# Redesigning an antibody Fv against a DUF3717 protein

The starting design was an antibody Fv, with a heavy chain (HC) and a light chain (LC), set against a DUF3717 domain-containing protein from Pseudomonadota. All structures and binding outcomes here were predicted by computer, not measured.

Target sequence: MNETVYSIEKIERAVNYWRGVEGPHDGVSLGETASRLANVYGNMIFTHEAVIAARDLDQALIGKIELAIKQQSLPLL

Starting design: VH: EVQLVESGGGLVQPGGSLRLSCAASGFTFSNYFMSWVRQAPGKGLEWVATINDDGSNIYYLDSVKGRFTISRDSSKNTLYLQMNSLRAEDTAVYYCAPVNIFDIGYWGQGTLVTVSS VL: DIQMTQSPSSLSASVGDRVTITCKASQNIRKYLAWYQQKPGKAPKTLIYLSSDLATGVPSRFSGSGSGTDFTLTISSLQPEDFATYFCLQLYSPPLTFGQGTKVEIK

Folding the sequences together gives this model.
């Protein structure tokens, strides 16, 4: 079975996308989705992981990553 | 309102132990990495340890590795630092704070640890 | 490990002065730098994150700039309440490391 993987660069881009969408939250610099993705990114940094398998992420986060990738790929208006 | 209250500091002899606690409220504790940062009297800030959101990854300053243990209990919204084999250079105010890749967020008031003969 | 070299270590300035504090990273940290203010007897407070983004509630006289290795905190018109020590922090790569601090005295 082929498994989707996300590179650390793609996770970083997803963090920055959702940071832009959500803005600051709860007196910290990140909103809910950006915070959860920043946790994924931080774990990859600390464990020296260049990729993460989609099966290791919850379904809600996978949807958020895929939405971020899709929005960054849309044509200029 | 975000609150972080550190406790458990005090005077201890070299080689002794202390357990610090940090009670958190006003934010979703389980969504954040948590860190301990210390400041020796009259000195700068030094990162000590970080524990990730579910406790599965833990990182230490090299000089405390093997002596200090960071832990969290999300059912109590509490962060801990068990400090063993304390040395004079561990004397500092210890702060707890949520952290992410962009900043260390709200900081507690700190609790003073003094290691002296 | 990434060292953060902050300058100056201290300064004295008058109310209304423009104050500039710099941090230099030993390696490229892109924009993953934050600035903190600490008043005597208090915990640090975030001023700037991601090099240039102003934290909520921080007065607009504070600004940050820089990317890569060279970063600047600027206070455009120093106020009496700005008497404090200022720290930079890199969050690009563990271990997390602070600059040594800059003490700003109002005189």
């Amino acid at each position: 079975m082929n498994e989707t993987v996300y590179s650390i660069e793609k996770i970083e881009r997803a963090v920055n996308y959702w940071r832009g969408v959500e803005g600051p939250h709860d007196g910290v610099s990140l909103g809910e989705t950006a915070s959860r993705l920043a946790n994924v990114y931080g774990n990859m940094i600390f464990t020296h992981e260049a990729v993460i398998a989609a099966r290791d992420l919850d379904q809600a986060l996978i949807g958020k990553i895929e939405l971020a990738i899709k929005q960054q790929s849309l044509p200029l208006l | 309102e975000v609150q972080l209250v550190e406790s458990g500091g005090g005077l201890v002899q070299p080689g002794g132990s202390l357990r610090l606690s940090c009670a958190a409220s006003g934010f979703t504790f389980s969504n954040y990495f948590m860190s301990w940062v210390r400041q020796a009297p009259g000195k700068g800030l030094e990162w000590v340890a970080t524990i990730n959101d579910d406790g599965s990854n833990i990182y230490y300053l090299d000089s405390v590795k093997g002596r200090f243990t960071i832990s969290r209990d999300s059912s109590k919204n509490t962060l801990y630092l068990q400090m063993n084999s304390l040395r004079a250079e561990d004397t500092a105010v210890y702060y707890c704070a949520p952290v992410n890749i962009f900043d260390i967020g709200y900081w507690g008031q700190g609790t003073l640890v003094t290691v002296s003969s | 490990d990434i060292q953060m070299t902050q300058s100056p270590s201290s300064l004295s300035a008058s109310v209304g002065d423009r104050v500039t504090i710099t941090c230099k990273a030993s390696q490229n940290i892109r924009k993953y730098l934050a600035w903190y203010q600490q008043k005597p007897g208090k915990a640090p407070k975030t001023l700037i994150y991601l090099s240039s983004d102003l934290a909520t509630g921080v007065p607009s006289r504070f600004s940050g700039s820089g990317s890569g290795t060279d970063f600047t905190l600027t206070i455009s018109s120093l106020q009496p309440e700005d008497f404090a020590t200022y720290f930079c922090l890199q969050l690009y790569s563990p271990p997390l490391t602070f600059g040594q601090g800059t003490k700003v005295e109002i005189k």

Residues are numbered sequentially along each chain, not by an antibody scheme. Binder residues are marked HC or LC, and unmarked residues belong to the target.

The Fv lay across the target's helices and an adjoining loop. HC F33 rested against helical residues N39, G42, N43 and F46, while CDR-H2 hydrogen-bonded to N39 and N43. CDR-H3 met the loop at G27, S29 and L30, with HC F102 also reaching V15 and R19. LC R30 and LC D53 formed salt bridges with E12 and R19, respectively. Each new design was built on the best one so far, called the template.

1. HC Y59→I/Y106→T replaced tyrosines that lay against F46 and G27, respectively. The design was a far better predicted binder and became the template. HC I59 still touched F46, whereas HC T106 had no stable contact, and HC D103 lost its hydrogen bond to S29. Smaller side chains may have fitted more easily, but the contacts did not explain the gain.

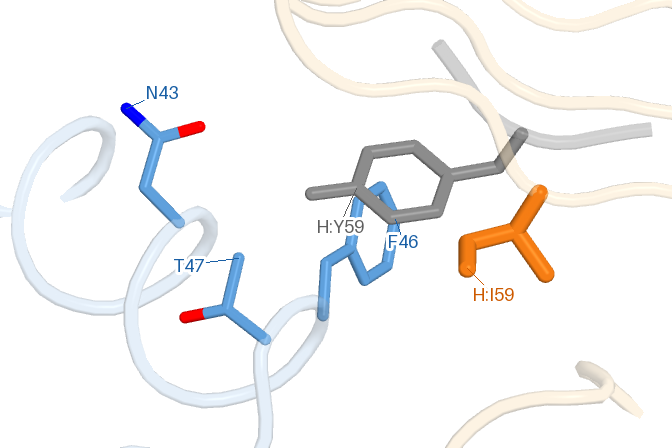
HC Y59→I beside N43, F46 and T47, with the old side chain gray, the new one orange and target residues blue. Only one of the repeated predictions is pictured each time, with dashes for its possible hydrogen bonds; the text counts only contacts that most of the models share.

2. LC L50→V/P94→Y changed a leucine that only grazed N16 and R19 and a proline that, in this template, sat against I45. The pair was predicted to improve binding and was carried forward. LC V50 settled against R19 and LC Y94 against F46. HC D103 regained its bond to S29, and HC T106 hydrogen-bonded to the G27 backbone. Closer packing on the arginine, a new aromatic contact, or both may have helped.

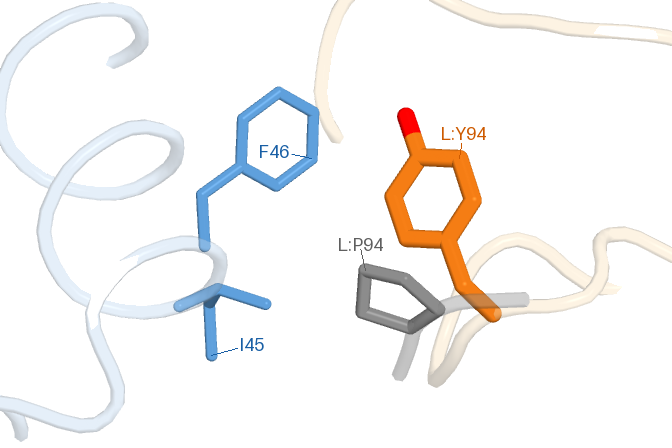
LC P94→Y with target residues I45 and F46.

3. HC P98→G/N100→H altered CDR-H3 where it leaned on V28 and L30, respectively. This was a much poorer predicted binder, so the template stayed. HC H100 still reached L30, but HC G98 made no lasting contact, and the hydrogen bonds from HC D103 and HC T106 to the target loop vanished. Trading rigid proline for flexible glycine may have loosened CDR-H3, though the histidine could also have contributed.

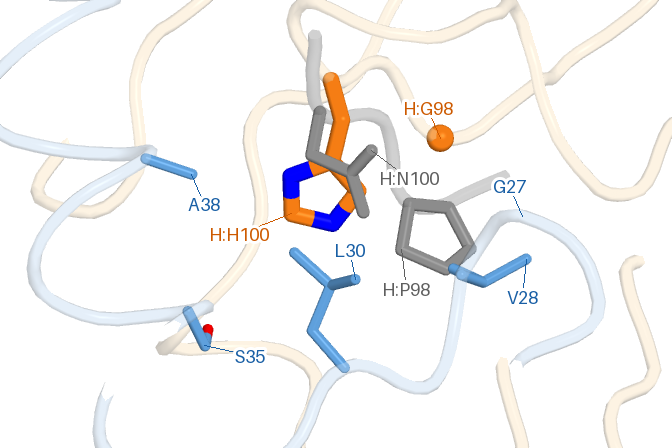
HC P98→G/N100→H with target residues G27, V28, L30, S35 and A38.

4. HC N100→W/T106→S came with LC Y32→N. In the template, HC N100 touched L30, HC T106 bonded to the G27 backbone, and LC Y32 hydrogen-bonded to E12 and N16. The combination was predicted to impair binding severely and was dropped. No reliable pose emerged to show new contacts. Tryptophan may have been too bulky, or asparagine too short to replace the tyrosine.

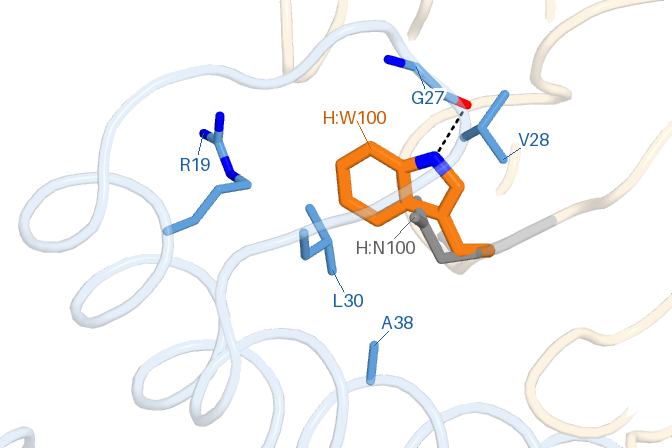
HC N100→W with target residues R19, G27, V28, L30 and A38.

5. HC I59→T, at the contact with F46, was joined by LC Y32→D/Y49→F. LC Y32 had bonded to E12 and N16, and LC Y49 had rested on S29. The result, a far poorer predicted binder, was set aside. HC T59 stayed on F46 and LC F49 merely brushed R19, while LC D32 sat close to E12. Repulsion between those negative charges, where a hydrogen bond had been, was a plausible contributor.

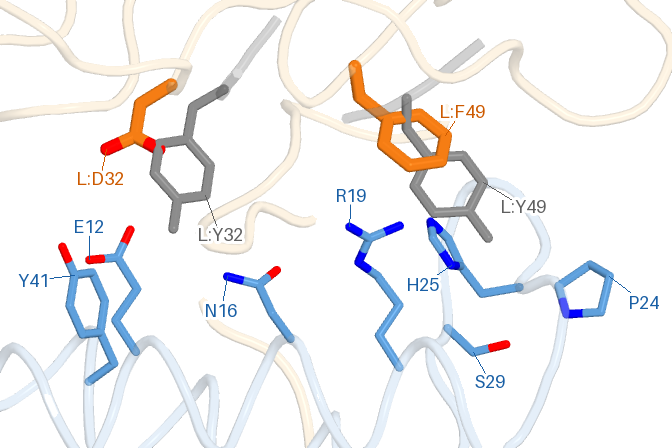
LC Y32→D/Y49→F with target residues including E12, N16, R19 and S29.

6. HC N57→Y/N100→R replaced asparagines that lay against F46 and L30, respectively. The substitutions were predicted to impair binding greatly and were not kept. The complex could not be modelled with confidence, so any explanation is tentative, but a long, charged arginine may have been ill suited to the space beside nonpolar L30.

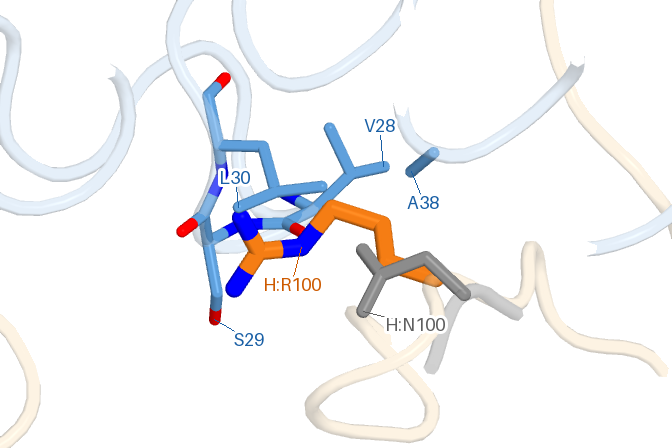
HC N100→R, laid onto the template's pose, with target residues V28, S29, L30 and A38.

7. HC N52→Q/I59→P was combined with LC Y49→F. HC N52 had hydrogen-bonded to N43, both HC residues had touched F46, and LC Y49 had met S29. This design was a much poorer predicted binder and was discarded. HC P59 remained on F46, but HC Q52 only skimmed N43 and LC F49 made just glancing contacts. HC F33 also came away from G42 and N43. The longer amide or proline's backbone constraint may have disturbed the fit on this helix.

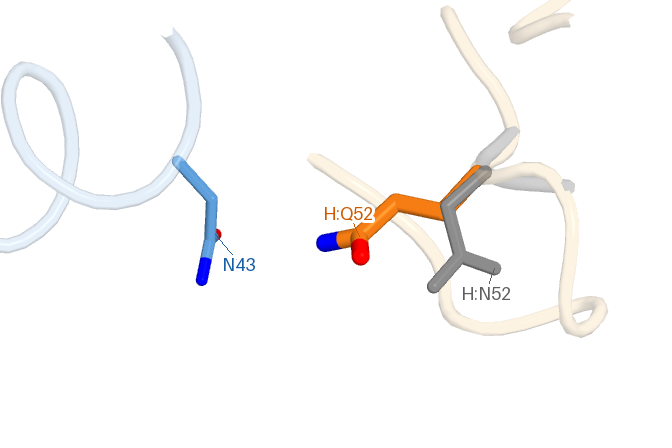
HC N52→Q beside target residue N43, with the old binder laid onto the new pose.

8. HC N52→S/N57→R changed residues that both touched F46, the first also bonding to N43. Binding was predicted to be strongly impaired, and the template stood. HC R57 lay along F46 and T47, but HC S52 hardly reached N43 or F46. HC F33 lost contact with N43, as did HC T50 with F46. Serine may have been too short to keep the asparagine's hydrogen bond.

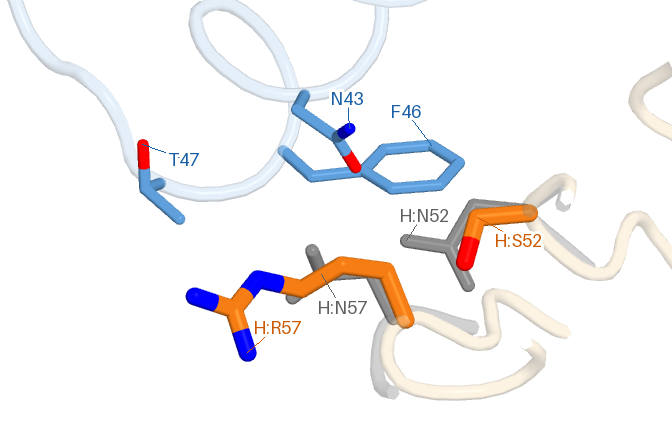
HC N52→S/N57→R with target residues N43, F46 and T47.

9. HC N100→S and LC D53→Y replaced a contact with L30 and the salt-bridge partner of R19. The design was a poorer predicted binder and was not retained. HC S100 had no persistent contact, and LC Y53 lay against R19 without a complementary charge. HC D103 and LC Y49 shifted from S29 to hydrogen bonds with H25. These new bonds apparently did not make up for the lost packing and charge pairing.

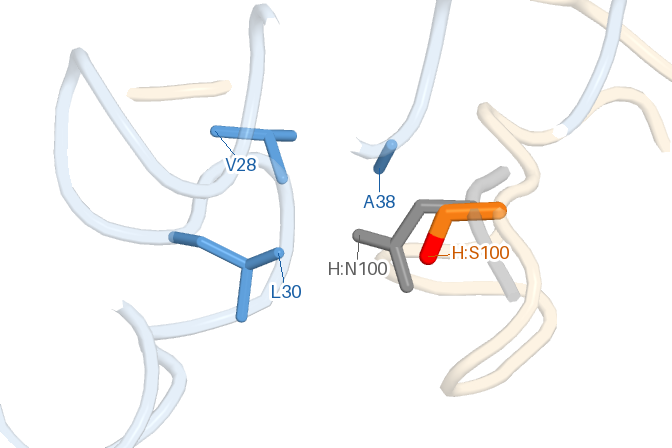
HC N100→S with target residues V28, L30 and A38.

10. HC N100→V and LC Y32→L put aliphatic side chains where asparagine had touched L30 and tyrosine had bonded to E12 and N16. They were predicted to impair binding sharply, leaving the template unchanged. HC V100 only grazed N39, LC L32 only grazed Y41, and HC F102 lost touch with N16. Leucine's side chain cannot form hydrogen bonds, which probably mattered, although its effect could not be separated from the valine's.

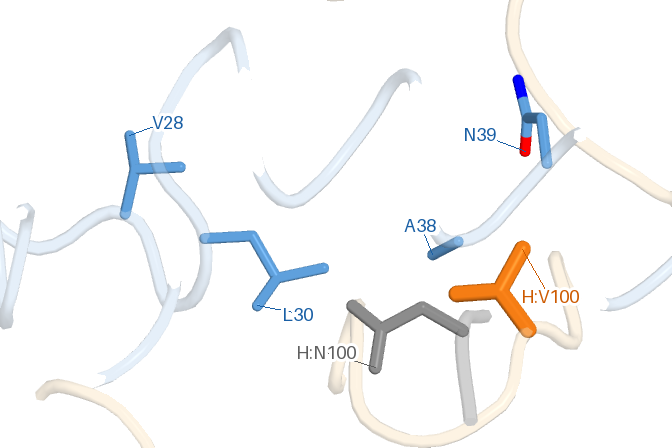
HC N100→V with target residues V28, L30, A38 and N39.

11. HC N52→V/P98→I exchanged the asparagine bonded to N43 and the proline resting on V28. This gave a far poorer predicted binder, which was dropped. HC V52 touched N43 and F46 without the hydrogen bond, and HC I98 still met V28. HC F33 left F46, and HC T106 lost its backbone-to-backbone bond with G27. Packing alone seemingly could not replace the amide's bond, the proline's shaping of the loop, or both.

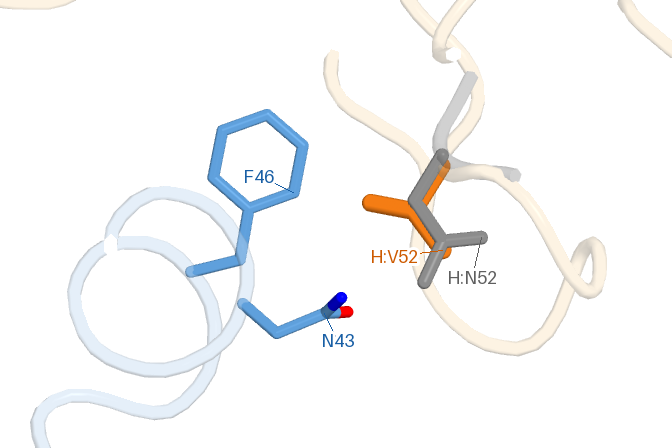
HC N52→V with target residues N43 and F46.

12. HC F33→T/P98→V/T106→Q changed the ring spanning N39, G42, N43 and F46, along with the CDR-H3 contacts to V28 and G27. Together they were predicted to impair binding severely and were not carried forward. The pose was too uncertain to interpret. A small threonine would probably cover less of the helix than phenylalanine, but any of the substitutions could have contributed.

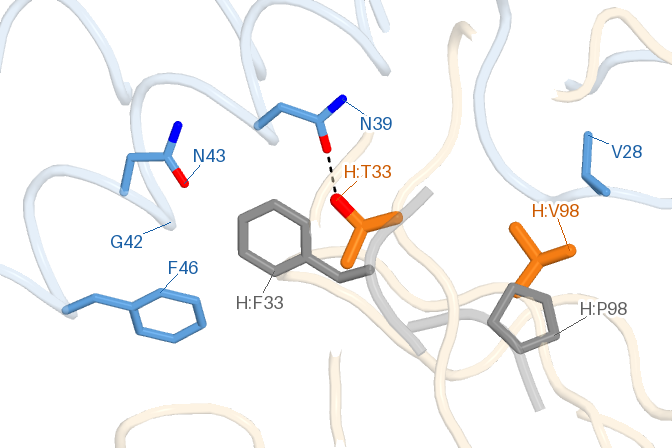
HC F33→T/P98→V with target residues V28, N39, G42, N43 and F46.

13. HC Y32→F/N57→S came with LC R30→K. The old HC residues touched V28 and F46, respectively, and the arginine paired with E12. The design was a better predicted binder and became the template. HC F32 stayed on V28, HC S57 stayed on F46, and LC K30 kept the salt bridge. These conservative changes preserved the contacts, which left the gain unexplained.

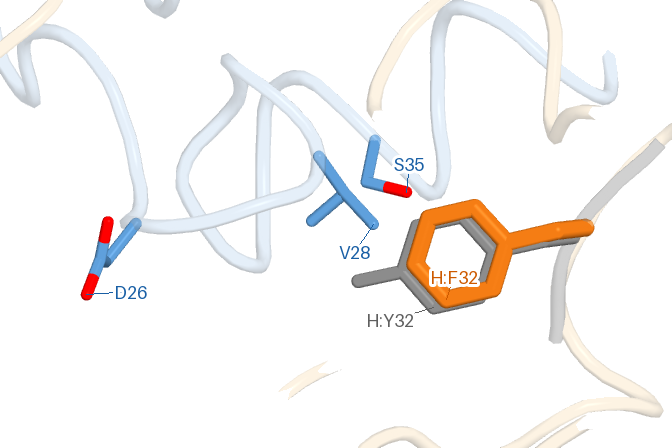
HC Y32→F with target residues D26, V28 and S35.

14. HC D53→G/F102→L replaced an aspartate hydrogen-bonded to N39 and N43 and a ring nestled among V15, N16, R19 and L30. The pair made a much poorer predicted binder and was rejected. No trustworthy placement on the target was found. Glycine has no side chain to supply those bonds, and leucine may have filled the ring's site less well.

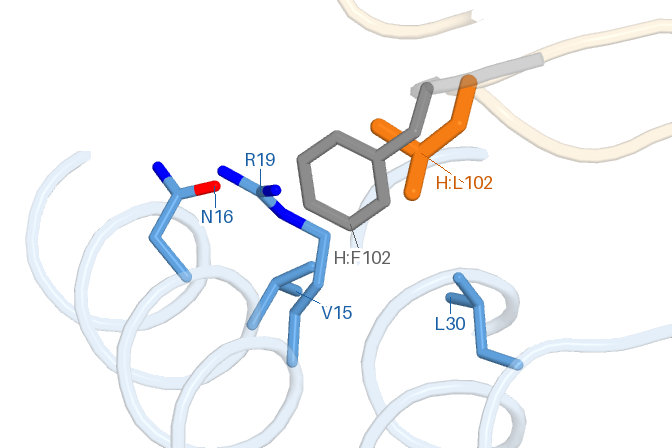
HC F102→L with target residues V15, N16, R19 and L30.

15. HC S57→K accompanied LC V50→L/P95→S. HC S57 had touched F46 and LC V50 had touched R19, while LC P95 had no stable contact. The set was predicted to impair binding greatly and was not adopted. HC K57 lay along F46 and T47, LC L50 again only brushed N16 and R19, and LC S95 found no steady partner. Looser packing at R19, a positive charge beside F46 or a more flexible CDR-L3 could each have been responsible.

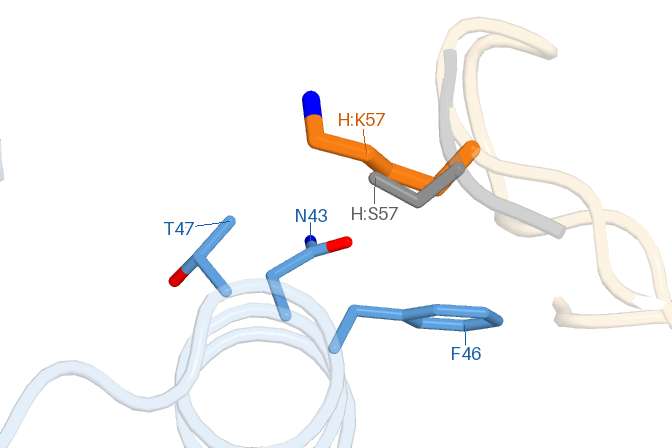
HC S57→K with target residues N43, F46 and T47.

Design 13 was the best overall, a far better predicted binder than the start, with a confidently modelled interface. It carried HC Y32→F/N57→S/Y59→I/Y106→T and LC R30→K/L50→V/P94→Y.

Final design: VH: EVQLVESGGGLVQPGGSLRLSCAASGFTFSNFFMSWVRQAPGKGLEWVATINDDGSSIIYLDSVKGRFTISRDSSKNTLYLQMNSLRAEDTAVYYCAPVNIFDIGTWGQGTLVTVSS VL: DIQMTQSPSSLSASVGDRVTITCKASQNIKKYLAWYQQKPGKAPKTLIYVSSDLATGVPSRFSGSGSGTDFTLTISSLQPEDFATYFCLQLYSYPLTFGQGTKVEIK

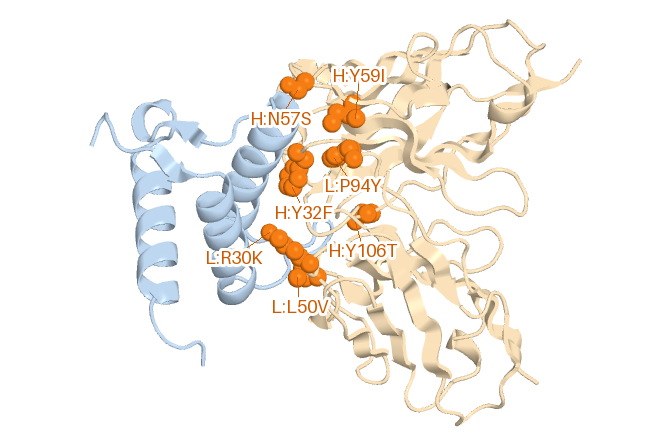
The final complex, with the target pale blue, the binder pale orange and side chains that differ from the start as orange spheres.

Because substitutions always came in groups, the target's preferences at single positions remain inferences. Along the helix from N39 to F46, the predictions favored an aromatic ring at HC 33 and hydrogen bonds from HC N52 and HC D53, with HC S57, HC I59 and LC Y94 gathered around F46. At the target loop, they favored keeping HC P98 and the compact amide of HC N100, with the ring of HC F102 bridging L30 and the neighboring helix. On that helix, they favored a positive residue at LC 30 and a hydrogen-bonding tyrosine at LC 32 for E12, and an aspartate at LC 53 with a small hydrophobe at LC 50 for R19.

The predictions argued against a negative charge next to E12, large side chains at HC 57, and shrinking the rings at HC 33 or HC 102. Every design that replaced HC N52, HC P98, HC N100 or LC Y32 was a poorer predicted binder. The favored designs left those residues intact and adjusted the side chains around them.